# Side-chain replacements in a minibinder against Immunity protein 53

The target is Immunity protein 53 from Mycobacteriales, possibly a single domain of it.

Target sequence: MSDDTEVLSTDARLRGHVFYVDGDWFFDVDWVRPDGTRDTDINSYEYGLIDPGPDPRLSGMRIVERIISEFDEKYRDLPYGSPRP

Starting binder sequence: MIKFLLRLRPSQVADPEAAAAKVRRIVEENPGRRVRVTFQVLAPGADPSKEAPPPPELQAEVDELEAVLAELAADPDVDIRVLVFAPPR

Predicted structure:
């Protein structure tokens, strides 16, 4: 049930995710609609490539966890769809 | 090589010249460097962990995007990839 490659913010408005496609590892942090689905009609809160290394999945998870923790600690009041400060 | 990643919403896929302008800007800002630009196209409800063919409603627009971008990839210092993510069937 739980996805080891996914992290939600405390208010479940942001979803961080790490994935591998076509030789590269990626991360994203996306806004989540009230119905629980990822919003693909607006910009991601953050996204990027993960640098190669011995464990890029773990590196990516650390990145998304840090972004989500920062949101929970500092930016809980941002309007839905805001860019990452 | 310098790597860039650009994520495109479906409305942005309909404007391939804007995507091309972004690539030209990247090249202009990085003279003498080889660049790779990866475009991620996310169809509504996409699973970003699995690349998929464009859904039928986006097929023509993705084809046009790839055709426009292929002209820029004629430059040996420019490497372009388009990755499409769509919901599972």
């Amino acid at each position: 049930m739980s996805d080891d490659t996914e992290v939600l913010s405390t208010d479940a408005r942001l979803r961080g995710h790490v994935f591998y496609v076509d030789g590269d590892w990626f991360f994203d942090v996306d806004w989540v609609r009230p119905d629980g689905t990822r919003d693909t009609d607006i910009n991601s809160y953050e996204y990027g490539l993960i640098d190669p290394g011995p464990d890029p999945r773990l590196s990516g998870m650390r990145i998304v966890e840090r972004i989500i923790s920062e949101f929970d600690e500092k930016y809980r009041d941002l309007p839905y769809g805001s860019p990452r400060p | 090589m310098i790597k860039f990643l650009l994520r495109l919403r479906p409305s942005q896929v309909a404007d391939p010249e804007a995507a091309a302008a972004k690539v030209r800007r990247i090249v202009e800002e990085n003279p003498g460097r080889r660049v790779r630009v990866t475009f991620q196209v996310l169809a509504p409800g996409a699973d970003p962990s699995k690349e998929a063919p464009p859904p039928p409603e986006l097929q023509a627009e993705v084809d046009e995007l790839e055709a426009v971008l292929a002209e820029l990839a004629a430059d040996p210092d420019v490497d372009i990839r388009v990755l499409v993510f769509a919901p599972p069937r």

All structures here are computed, and every binding outcome is a prediction drawn from their interfaces rather than a measurement.

## The binder's first strand and surrounding loops

Round 1 examines R7K/R9P/P48D in the starting design, the initial running best. Binder R7 forms salt bridges with target D28 and D30, hydrogen-bonds to S44 and Y47, and lies near the like-charged R38. Binder R9 contacts target D41, I42 and N43, while binder P48 packs against target H17, F19 and R38. Predicted binding is diminished, and the variant has no reliable pose. Lysine keeps arginine's charge but offers fewer hydrogen-bonding options, and proline offers none through its side chain, so lost polar contacts may contribute.

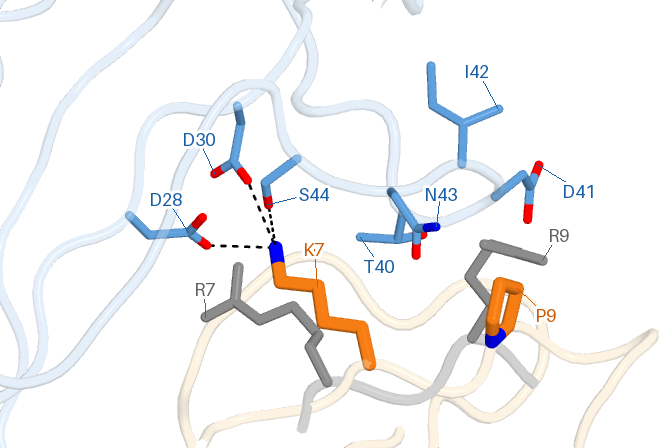
R7K and R9P near target D28, D30 and N43, with old side chains gray, new ones orange and target residues blue. Each close-up shows one of several predicted models, with close polar atoms joined by dashes; the text follows the consensus of the predictions, so the two can differ.

Round 2 introduces K3V/L83S. Binder K3 forms a salt bridge with target D24, and binder L83 rests against target D22 and F26. The pair sharply reduces predicted binding. No dependable complex emerges, plausibly because valine cannot pair with an acid and serine covers little of an aromatic ring.

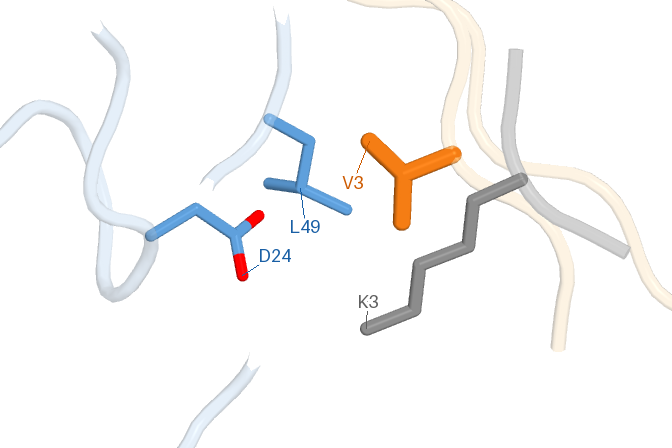
K3V beside target D24 and L49.

Round 3 combines L5K/S49D/L83V. Binder L5 lies against target F26, Y47, G48 and L49, binder S49 grazes target H17 and F19 through V21, and binder L83 contacts target D22 and F26. The predicted verdict on binding is much worse, with no credible placement of the binder. Lysine may be poorly suited to the largely nonpolar patch under L5, though the other replacements could also be responsible.

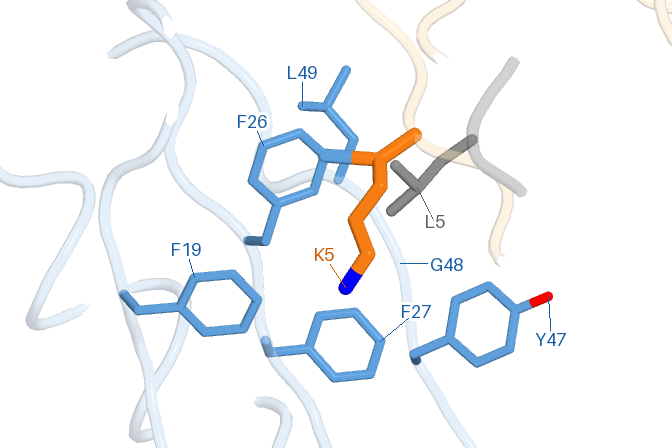
L5K among target F26, Y47, G48 and L49.

Round 4 examines R7K/A43P/P48D. Binder R7 holds the salt bridges to target D28 and D30, binder A43 only brushes target T40, and binder P48 packs on target H17, F19 and R38. Modelled binding is diminished, and the pose is uncertain. Rounds 1 and 4 share R7K/P48D, which casts suspicion on that pair without distinguishing between its members.

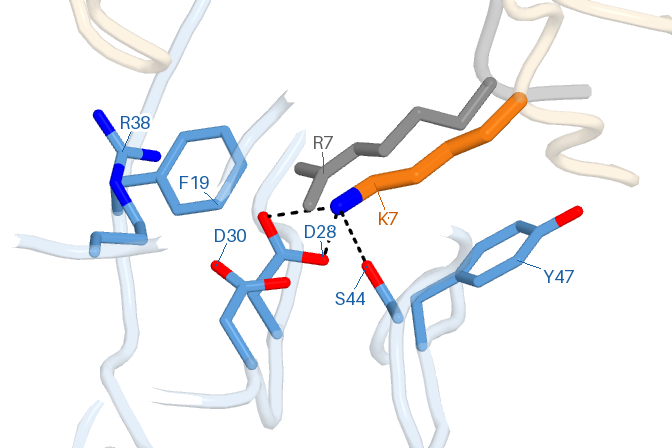
R7K near target D28, D30, R38, S44 and Y47.

Round 5 introduces R7H/P10S, replacing the binder arginine that reaches target D28, D30, S44 and Y47 and a helix proline that skims target T40. The effect is a steep drop in predicted binding. The complex cannot be modelled with confidence. Histidine's short, mostly neutral ring may reproduce neither arginine's salt bridges nor its side-chain hydrogen bond.

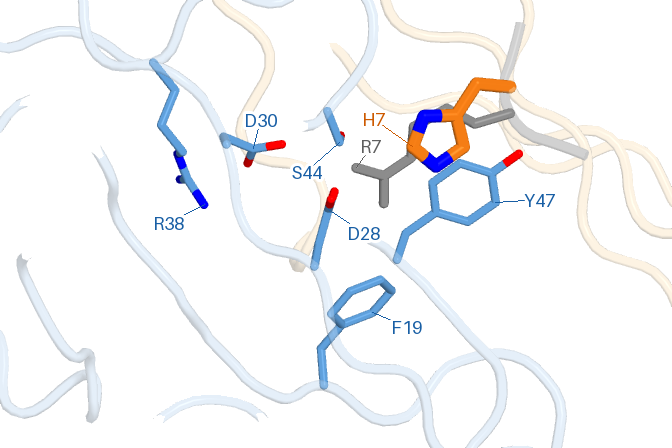
R7H with target D28, D30, S44 and Y47.

Round 6 pairs S49D/L83S. Binder S49 sits loosely beside target H17 and F19 through V21, while binder L83 packs on target D22 and F26. Predicted binding is greatly worsened, and no pose is well supported. Rounds 2, 3 and 6 all shrink L83, suggesting a need for nonpolar bulk there, although each includes other changes. The starting design remains the running best.

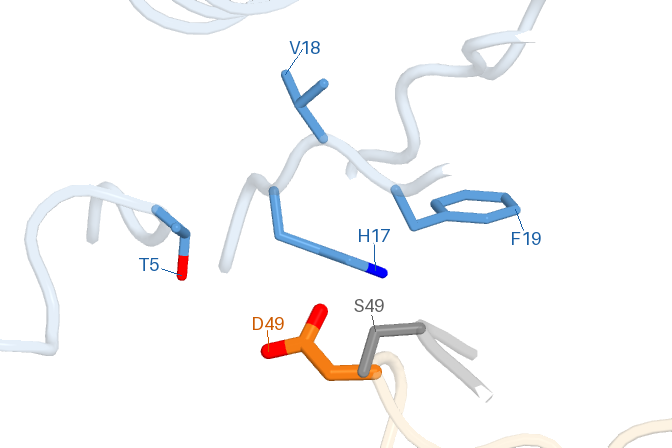
S49D near target H17, V18 and F19.

## The patch around target D24 and the site beside Y47

Round 7 examines T38Y/P44N/E51Y. Binder T38, on the second strand, has no consistent target contact, binder P44 grazes target T40, and binder E51 packs on target V21. Predicted binding is enhanced, and all three replacements enter the running best.

Binder Y38 now packs on target D24, F26 and L49 and hydrogen-bonds to D24 and the D22 backbone. Binder N44 makes a backbone hydrogen bond to target T40, and binder Y51 keeps the contact with V21. Binder K3 also settles against target D24, while binder R81 loses its bonds to D24 and the D22 backbone. Y38 is a likely contributor, since a ring tipped with a hydroxyl suits a site where nonpolar and acidic residues meet, but its effect is not isolated.

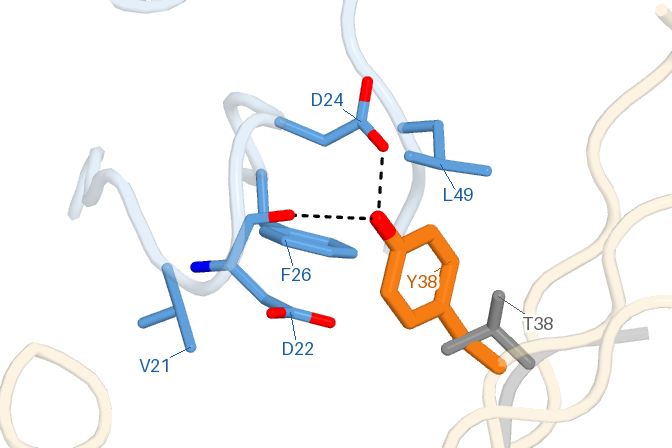
T38Y among target D22, D24, F26 and L49.

Round 8 introduces R7Q/F85L. Binder R7 still bridges to target D28 and D30 close to the positive R38, and binder F85 packs on target F19 and V21. The pair boosts predicted binding, and both replacements are carried forward.

Binder Q7 gives up the salt bridges but hydrogen-bonds to target N43 and S44, retaining the packing and backbone bond with Y47. Binder L85 contacts target F19 and R38, which binder P48 no longer packs against. Binder R9 gains packing on target N43, and binder L83 leaves D22. A neutral amide may help by supplying hydrogen bonds without repelling target R38, though F85L could share the credit.

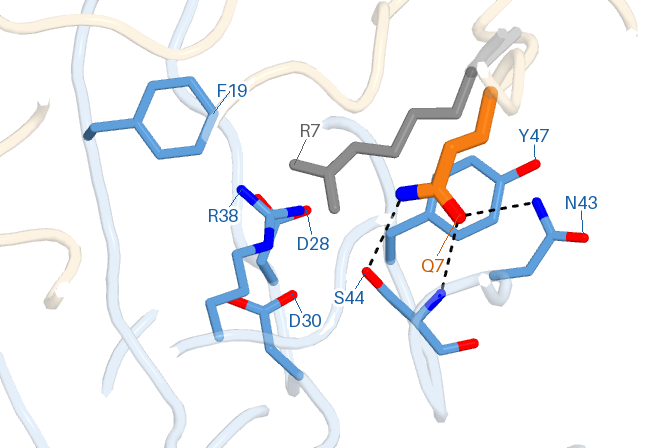
R7Q near target D28, R38, N43, S44 and Y47.

Round 9 combines K3Y/Q7L/G45E. Binder K3 pairs with target D24, binder Q7 bonds to target N43, S44 and Y47, and binder G45 makes no lasting contact. The computed verdict is far weaker binding, with no trustworthy pose. Tyrosine cannot form the salt bridge and leucine has no side-chain hydrogen bonds, so either loss could matter.

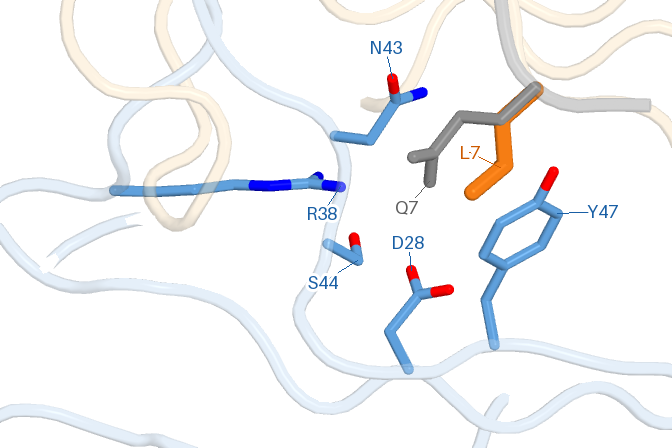
Q7L overlaid on the earlier design's pose, near target N43, S44 and Y47.

## Contacts around target F26

Round 10 examines L5W/L6V. Binder L5 packs on target F26, Y47, G48 and L49, whereas binder L6 only brushes Y47. Predicted binding is strongly diminished. Binder W5 reaches target F19 and retains F26, Y47 and L49 but loses G48, and binder V6 has no regular contact. Binder L83 also loses target F26, suggesting that the large indole crowds a shared packing surface.

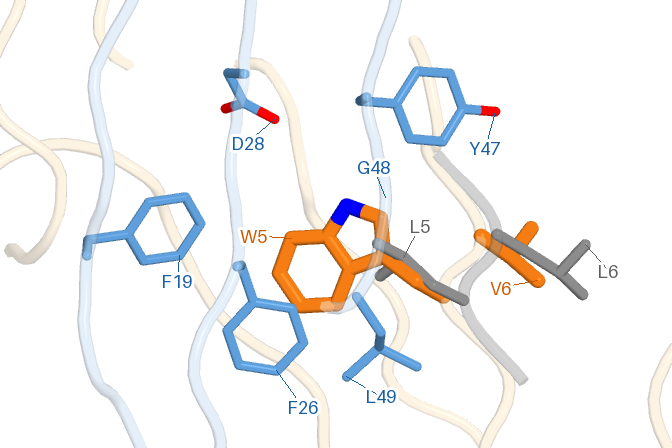
L5W and L6V near target F19, F26, Y47 and L49.

Round 11 introduces R36E/Y38L. Binder R36 forms a salt bridge with target D24, and binder Y38 bonds to target D22 and D24 while packing on F26 and L49. The result is a large reduction in expected binding. The pose shifts, binder E36 has no stable contact, and binder L38 keeps only target F26. Binder K3 loses its packing on target D24, and binder L83 comes off V21 and F26. Adding negative charge and removing a hydroxyl probably both suit this acidic edge poorly.

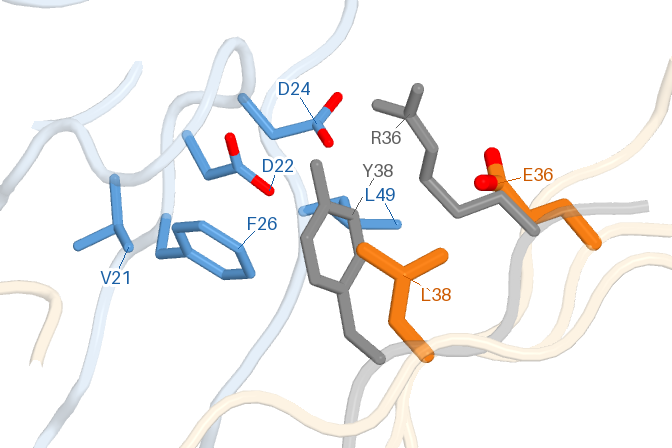
Y38L and R36E beside target D22, D24 and F26.

Round 12 pairs R9K/L83F. Binder R9 packs on target D41, I42 and N43 and hydrogen-bonds to N43, while binder L83 rests on target V21 and F26. Predicted binding is about steady, and the running best is unchanged. Binder K9 only skims target D41 and N43, but binder F83 extends its packing to F19, and binder Y51 regains V21. The gains and losses may cancel, or neither may matter much.

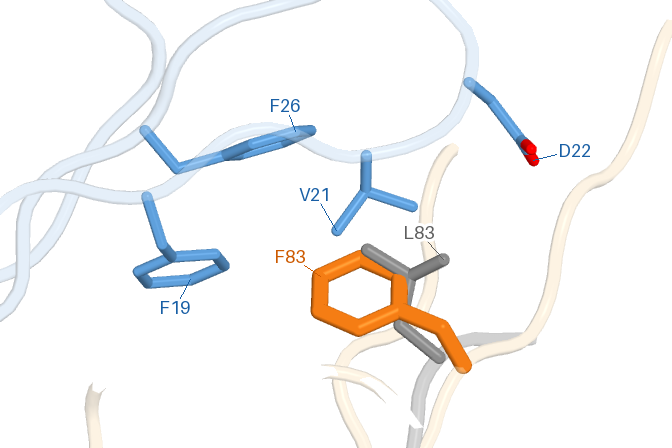
L83F against target F19, V21 and F26.

Round 13 examines Y38A/R81F. Binder Y38 spans target D22, D24, F26 and L49, and binder R81 forms a salt bridge with D22. Modelled binding is greatly diminished, and no convincing complex is obtained. Alanine removes both ring and hydroxyl while phenylalanine removes the charge, which likely leaves the target's acidic edge short of partners.

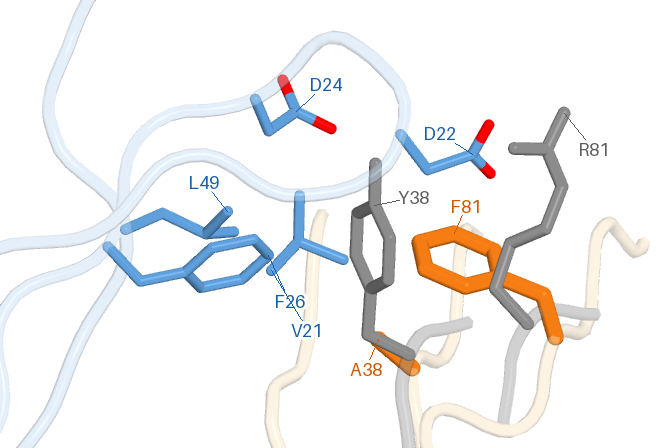
Y38A and R81F near target D22, D24, F26 and L49.

Round 14 introduces Q7R/Y38I/N44P. Binder Q7 bonds to target N43, S44 and Y47, binder Y38 bonds to target D22 and D24, and binder N44 by now only grazes target R38 and T40. Together they cut predicted binding sharply.

Binder R7 recovers its salt bridges with target D28 and D30, along with its proximity to R38. Binder I38 packs on target F26 and L49 without hydrogen bonds, binder P44 brushes T40, and binder R9 loses packing on N43. The restored salt bridges evidently do not offset the other changes, and nonpolar packing alone seems a poor substitute for tyrosine.

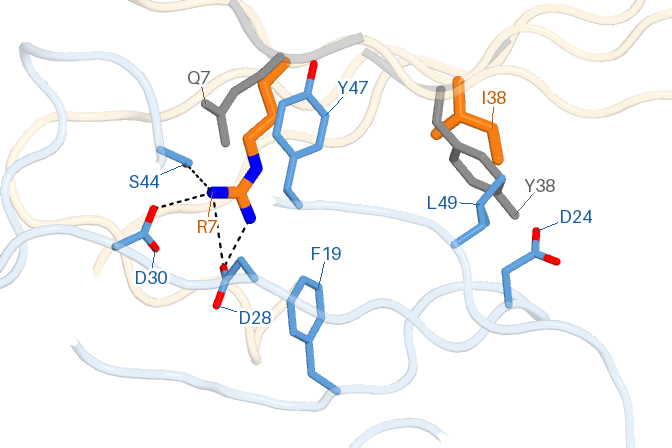
Q7R and Y38I with target D24, D28, D30, Y47 and L49.

## The binder's strands and its middle loop

Round 15 pairs F4I/Q7Y. Binder F4 has only marginal contact with target L49, while binder Q7 bonds to target N43, S44 and Y47. The predicted verdict is much poorer binding, and the binder's position is unresolved. A rigid ring may be unable to place its polar group where glutamine does, although F4I could also disturb the binder's fold.

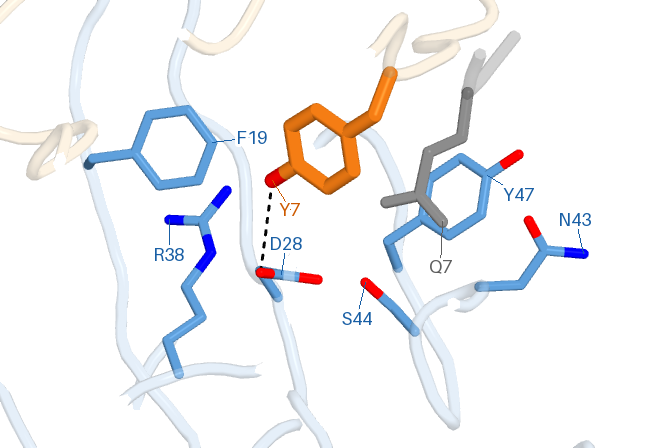
Q7Y near target R38, N43, S44 and Y47.

Round 16 examines Y38A/N44P. Binder Y38 contacts target D22, D24, F26 and L49, and binder N44 lightly touches target R38 and T40. Predicted binding is severely diminished, again without a reliable pose. Because R81 is intact here, the loss seen with Y38A does not require R81F. The missing tyrosine is the likelier cause, though N44P is not ruled out.

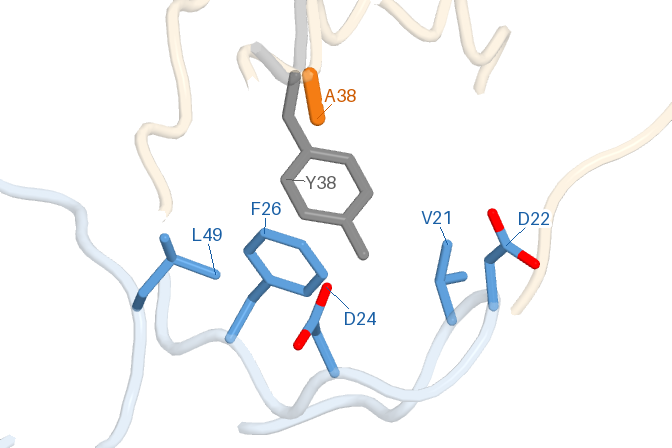
Y38A facing target D22, D24, F26 and L49.

Round 17 introduces L5T/L6H. Binder L5 packs on target F26, Y47, G48 and L49, and binder L6 skims Y47. The pair raises predicted binding, and both replacements join the running best.

Binder T5 keeps target Y47, G48 and L49 but releases F26, while binder H6 stays peripheral. Elsewhere, binder Q40 now packs on target F26, binder Q7 hydrogen-bonds to D28, and binder R36 bonds to the D22 backbone. Threonine is compact and favors strands, so it may let neighboring residues seat better, a reading consistent with the results for the larger lysine and tryptophan. The share due to H6 is unknown.

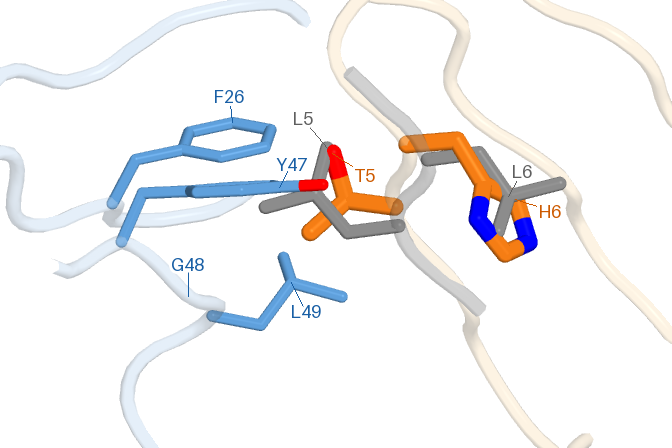
L5T and L6H near target F26, Y47, G48 and L49.

Round 18 combines K3N/K50L. Binder K3 packs against target D24 and forms a salt bridge with it, whereas binder K50 has no persistent contact. Computed binding is far worse. Binder N3 packs on target L49 instead, and binder L50 still makes no steady contact. Binder T5 loses target G48 and L49, and binder Q7 loses its bond to D28. The K3 salt bridge may therefore help hold the whole first strand in place.

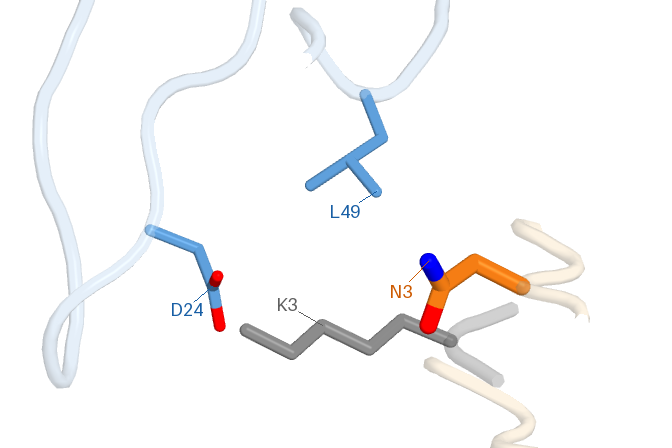
K3N beside target D24 and L49.

## What the predictions favor at this interface

The best design overall comes from round 17 and carries L5T/L6H/R7Q/T38Y/P44N/E51Y/F85L. Its interface is modelled with confidence, and its predicted binding is far better than that of the starting design.

Final binder sequence: MIKFTHQLRPSQVADPEAAAAKVRRIVEENPGRRVRVYFQVLANGADPSKYAPPPPELQAEVDELEAVLAELAADPDVDIRVLVLAPPR

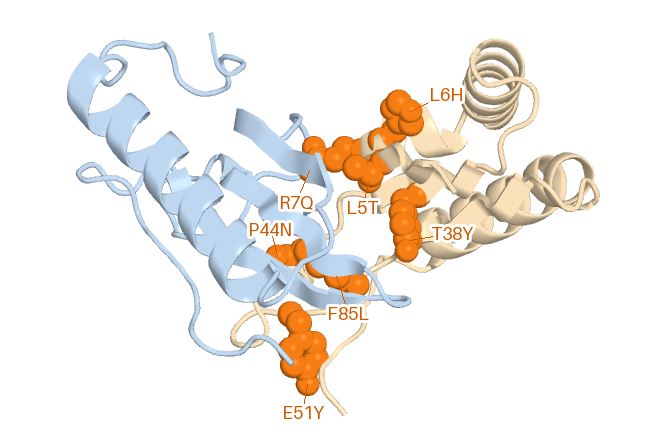
The final complex, with the target pale blue, the binder pale orange and side chains that differ from the start as orange spheres.

At the acidic edge formed by target D22 and D24, the predictions favor positive side chains, supplied by binder K3, R36 and R81. They also favor tyrosine at binder position 38, where it bonds to those residues while covering target F26 and L49.

Along target Y47, G48 and L49, a compact threonine at binder position 5 fares best, with binder Q40 covering target F26. Binder position 7 appears to prefer a flexible, neutral hydrogen-bonding residue, with glutamine reaching target D28 and S44 while its backbone bonds to Y47. Binder position 83 suits a sizeable nonpolar residue, leucine or phenylalanine, against target V21 and F26. Binder R9 and L42 contact the target loop from T40 to N43, although lysine at position 9 is tolerated alongside L83F.

Since every round changes several residues, these preferences are inferences. The predictions argue against removing positive charge near target D22 and D24, replacing binder Y38 with an aliphatic residue, and shrinking binder L83. They also disfavor lysine or tryptophan at binder position 5, and lysine, leucine or a ring at position 7.